User: A tryptophan on a helix of this bacterial DUF1330 domain-containing protein lies in the site facing my 86-residue minibinder. What surrounds it?

Target sequence: MPAYIIFTRTKTIDRGELEKYWSMIKKTMNGHAIEVLVSYGNFDVLEGEDIEGIVVAKFPDMASAKNWYYSDSYKAAAAHRIKGAIYNGVLVEGIF

Starting binder: SPKLSIEEQRAIAARVAEQILREAAAAGETDRLASPKKRDRYGEQVRAFYYEFMAATGGSASLTYDNPEARERILAYVRRKLREAQ

Model: That is target W22. The helical part of the site also includes R15, E19, S23 and K26, while strands and loops contribute R9, the stretch from S39 to V45, and D50. The binder faces them mainly with its second helix. Every structure and binding effect described here is a computed estimate that only experiments could confirm. Each mutant is built on and compared with the reference, the best design so far, initially your starting binder.

User: What does R10K do? That arginine, in the binder's first helix, rests against target G16 and E19.

Model: The modelled interface deteriorates, so R10 stays. The mutant cannot be placed reliably on the target, leaving no new contacts to interpret. Lysine keeps the charge, which suggests that arginine's reach or flat guanidinium group matters here.

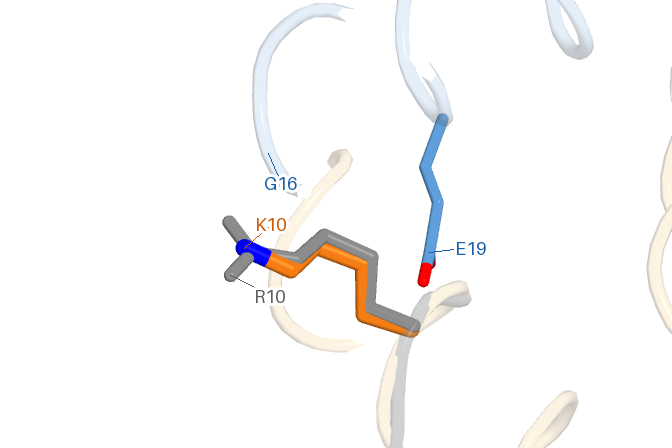
R10K beside target G16 and E19, with the old side chain in gray, the new one in orange and target residues in blue. The close-ups each come from a single predicted structure, whose polar contacts are dashed; some don't hold up in repeat predictions, and the text doesn't count them.

User: And A48V, in the second helix, where alanine touches target Y40?

Model: The modelled interface improves greatly, and this mutant becomes the reference. Valine contacts target W22 as well as Y40, and elsewhere binder R10 gains a salt bridge to target E19. The branched, nonpolar side chain probably fills space between the aromatic rings that alanine leaves empty.

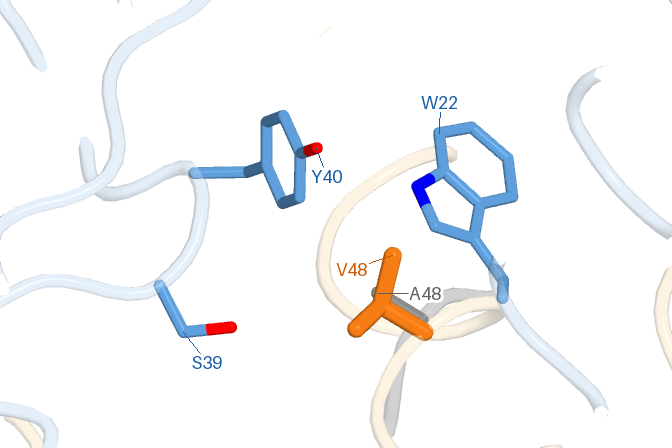
A48V with target W22, S39 and Y40.

User: Binder K38, earlier in that helix, forms a salt bridge with target D44. What happens with K38A?

Model: There is a large deterioration in the modelled interface, and K38 is kept. Alanine makes no lasting contact. Although binder R41 gains a hydrogen bond to the backbone of target F43, binder D31 and R32 lose touch with target N42. The lysine may therefore help hold the neighbouring binder loop against the target.

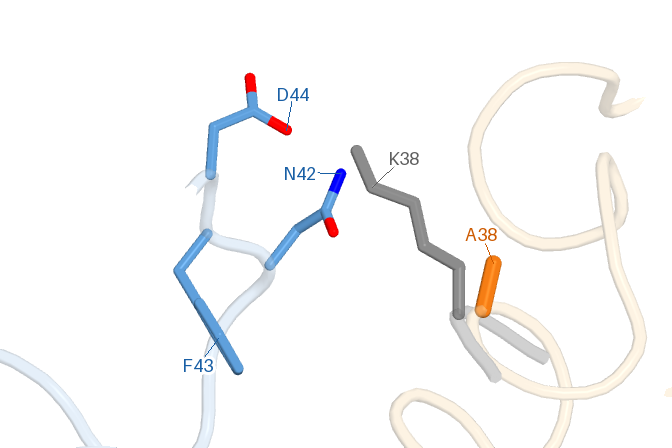
K38A with target N42, F43 and D44.

User: How about D31N+R41K? Binder D31, in the loop, hydrogen-bonds to target N42 near the like-charged target D44. Binder R41, in the second helix, lies against target F43, pairs with D50 and bonds to the I51 backbone.

Model: Together they make the modelled interface deteriorate sharply, and neither is carried forward. No dependable bound arrangement emerges. Lysine may be unable to reproduce arginine's hydrogen-bond geometry, but this mutant cannot separate the two substitutions.

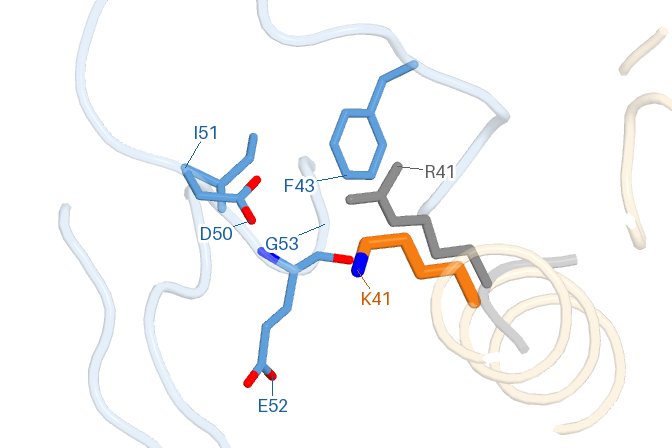
R41K with target F43, D50, I51, E52 and G53.

User: Binder E44, midway along the second helix, forms salt bridges with target R9 and R15 and touches W22. What follows from E44R?

Model: The modelled interface deteriorates severely, so the reference stands. The mutant's placement is uncertain, but repulsion is a likely cause, since the substitution brings a positive charge to a spot flanked by the target's arginines.

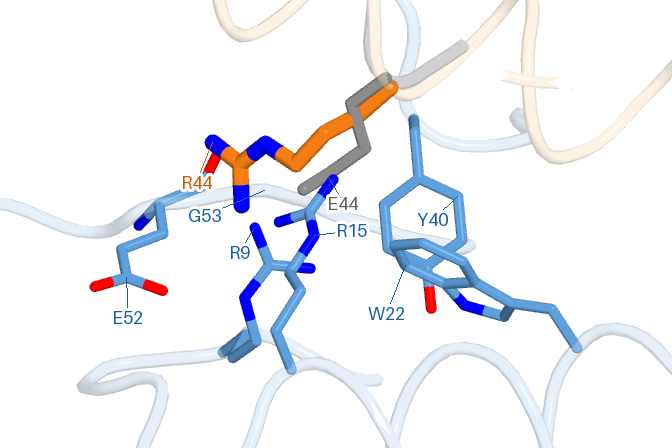
E44R laid onto the earlier design's pose, with target R9, R15, W22 and Y40.

User: What about K37N+E52W? Toward opposite ends of that helix, binder K37 pairs with target D50, and binder E52 leans on target K26.

Model: This pair brings a steep deterioration of the modelled interface and is dropped. The prediction settles on no trustworthy docking. Asparagine gives up a charge that complements the target's aspartate, and tryptophan puts bulk in place of an acid beside the target's lysine. Either or both could be responsible.

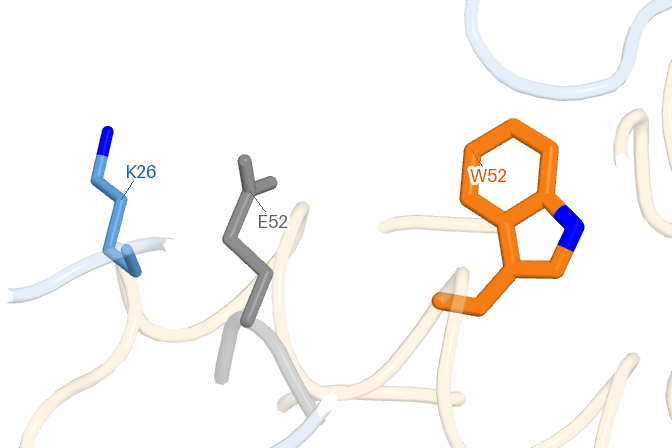
E52W superimposed on the earlier design's pose, with target K26.

User: What does E44D do to the binder glutamate that meets target R9, R15 and W22?

Model: The modelled interface improves, and the reference now carries E44D+A48V. Aspartate keeps the same salt bridges and the tryptophan contact. Elsewhere, binder R10 gains contact with target G16, and binder R47 with target W22. A shorter acid may let the helix settle closer while giving up less flexibility to form its ion pairs.

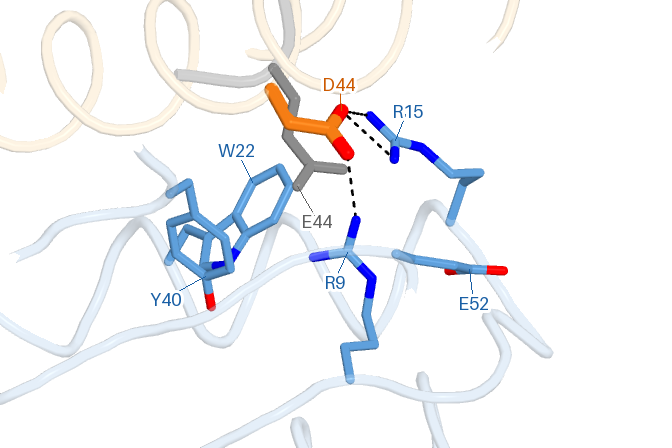
E44D with target R9, R15, W22, Y40 and E52.

User: And D44Y, replacing that binder aspartate beside the same arginines and tryptophan?

Model: The modelled interface deteriorates greatly, so aspartate remains. Tyrosine lies against target R9, R15, L18 and W22, but the salt bridges are gone. Together with the arginine mutant, this suggests that the position needs negative charge, which extra packing cannot replace.

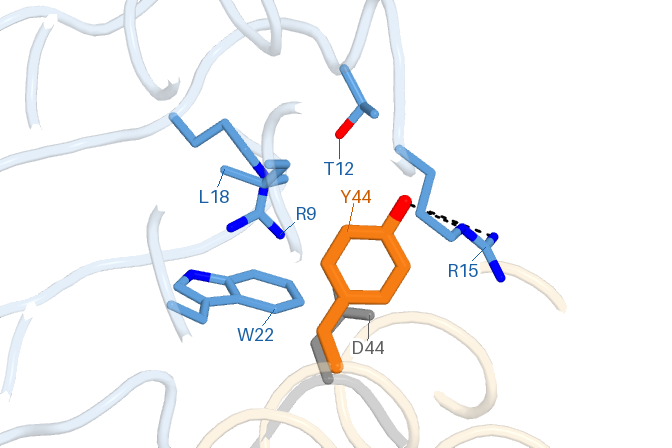
D44Y with target R9, T12, R15, L18 and W22.

User: Binder D31 bonds to target N42 and sits near target D44. How does D31E fare?

Model: It leaves the modelled interface essentially unchanged, and the reference keeps D31. Glutamate retains both the hydrogen bond and the nearness to a like charge. The loop can probably absorb the extra length.

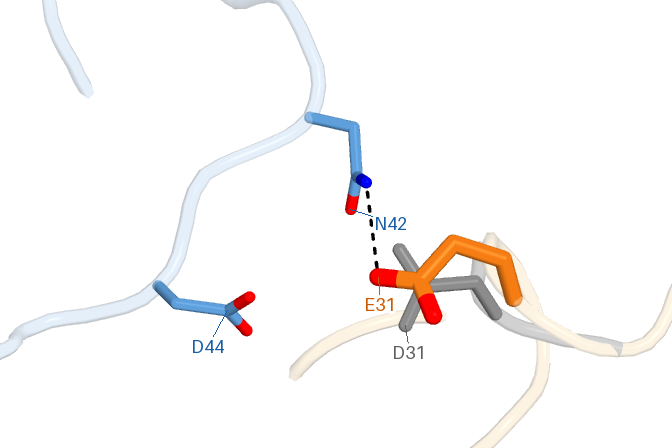
D31E with target N42 and D44.

User: What about Y50F? That second-helix tyrosine has no persistent contact with the target.

Model: The modelled interface holds about level, and the substitution is not adopted. Phenylalanine also stays out of contact, so the hydroxyl seems to matter little to predicted binding. Binder R32 loses its contact with target N42 at no evident cost.

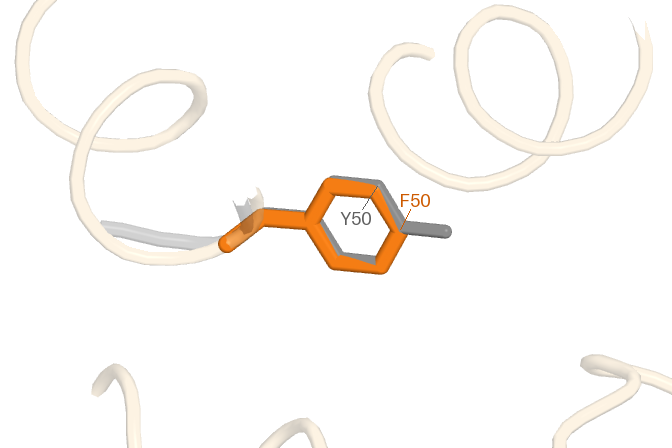
Y50F, with no target residue near enough to be drawn.

User: How does D31N+Y51G compare? Binder D31 bonds to target N42, while binder Y51, late in the second helix, hydrogen-bonds to target E19 and lies across E19, W22 and S23.

Model: A large deterioration of the modelled interface results, leaving the reference as it is. Binder N31 still bonds to target N42, without the like-charge pairing, whereas glycine only grazes target W22 and S23. Losing the ring is a plausible cause, and glycine can also destabilize a helix, though neither substitution is isolated here.

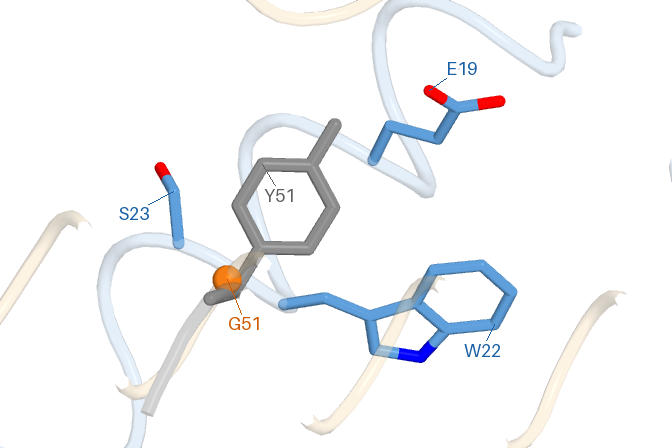
Y51G with target E19, W22 and S23.

User: Binder Q45, in the second helix, hydrogen-bonds to the backbone of target S39 and rests on Y40. What is the effect of Q45V?

Model: The modelled interface deteriorates heavily, and Q45 is retained. The mutant's position is too uncertain to read contacts from. Valine is shorter and its side chain cannot hydrogen-bond, so it probably removes an anchor to the target's backbone.

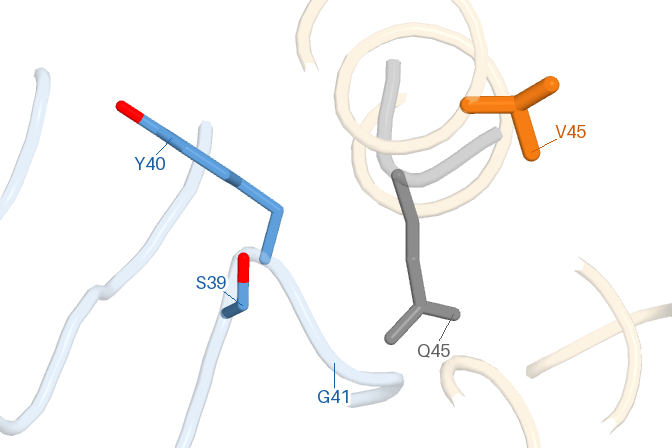
Q45V laid onto the earlier design's pose, with target S39, Y40 and G41.

User: And Y51T alone, at the tyrosine spanning target E19, W22 and S23?

Model: With threonine the modelled interface deteriorates sharply, so Y51 stays. Threonine touches target W22 and S23 and bonds to the W22 backbone, but it no longer reaches E19, and binder A55 loses contact with target K26. A hydroxyl close to the helix apparently cannot stand in for one at the tip of a broad ring.

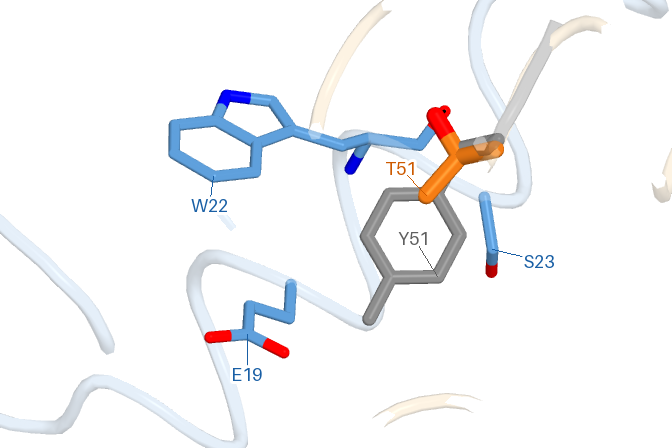
Y51T with target E19, W22 and S23.

User: What happens with V48Q+Y51W? Binder V48 contacts target W22 and Y40, and binder Y51 covers target E19, W22 and S23.

Model: The modelled interface deteriorates, and both are left behind. Glutamine still touches target W22 and Y40, and the new tryptophan meets W22 and S23 but not E19. Binder Q45 also loses its bond to target S39. A polar group between aromatic rings, the missing tyrosine hydroxyl or the added bulk could each contribute.

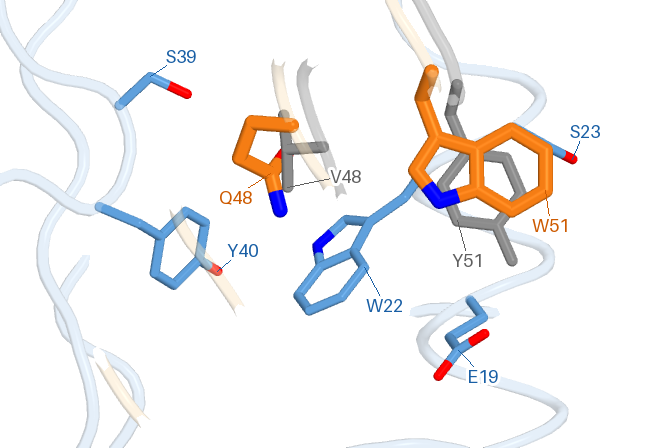
V48Q+Y51W with target E19, W22, S23, S39 and Y40.

User: What about D31S, at the loop aspartate that bonds to target N42 near target D44?

Model: There is no appreciable change in the modelled interface, so D31 remains. Serine keeps the hydrogen bond and removes the like-charge pairing, while binder K38 gains a bond to the backbone of target F43. Since aspartate, glutamate and serine perform alike, charge seems unimportant here.

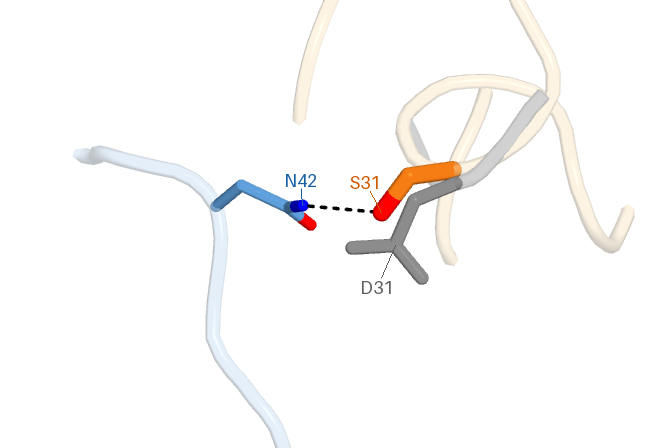
D31S with target N42.

User: And R41N+R47M, both in the second helix? Binder R41 touches target F43, bonds to the F43 and I51 backbone and pairs with D50. Binder R47 touches target W22 and pairs with E19, close to the like-charged R15.

Model: The modelled interface improves, making this mutant the reference. Asparagine bonds to the backbone of target Y40 and G41 and rests against Y40 and F43. Methionine keeps the W22 contact. Binder K37 also gains packing against target D50, and binder D44 against target Y40. The new backbone bonds and reduced repulsion near target R15 may outweigh the lost salt bridges, but neither substitution can be credited alone.

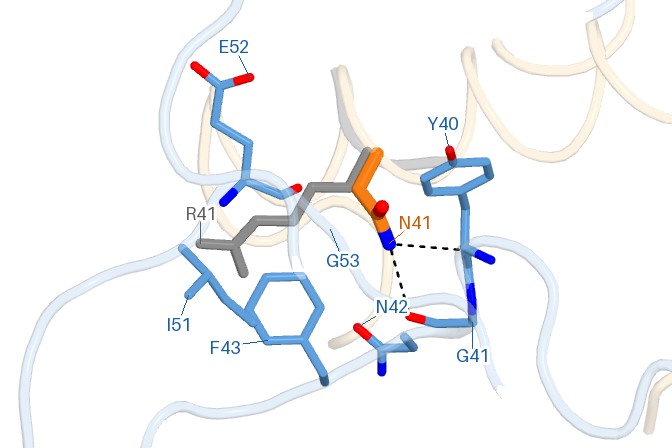
R41N with target Y40, G41, N42, F43 and I51.

User: Which design ranks best overall?

Model: The one carrying R41N+E44D+R47M+A48V. Its interface is confidently predicted and improves greatly on that modelled for the starting binder.

Its sequence: SPKLSIEEQRAIAARVAEQILREAAAAGETDRLASPKKRDNYGDQVMVFYYEFMAATGGSASLTYDNPEARERILAYVRRKLREAQ

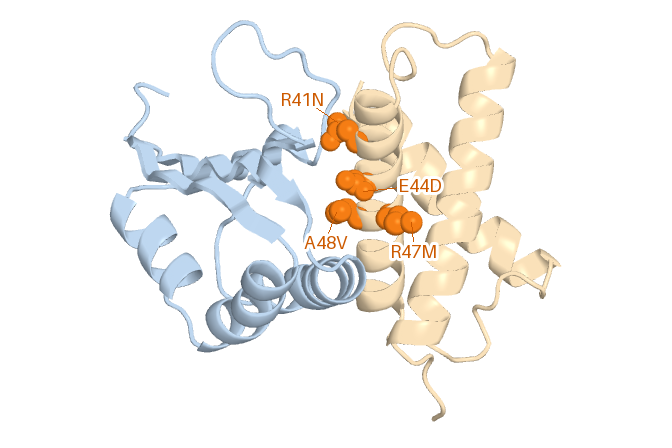
The whole final complex, with the target in pale blue, the binder in pale orange and side chains that differ from the start as orange spheres.

User: What does this target want from a binder?

Model: The predictions favor a helix that covers target W22 and Y40, with polar anchors around them. On the binder, that means a compact nonpolar side chain such as valine at 48, and tyrosine at 51 to span W22 and reach target E19. Binder position 44 calls for an acid facing target R9 and R15, preferably aspartate. Glutamine at 45 bonds to the target's backbone, lysine at 38 pairs with target D44, and arginine is preferred to lysine at 10. Asparagine at 41 and methionine at 47 are favored as a pair.

Binder position 31 tolerates glutamate or serine, and 50 tolerates phenylalanine. The predictions disfavor reversing or removing the charge at 44, shortening 38 or 45 to a nonpolar residue, and shrinking 51. They also count against D31N+R41K, K37N+E52W and V48Q+Y51W, although the share of each substitution in those pairs is unresolved.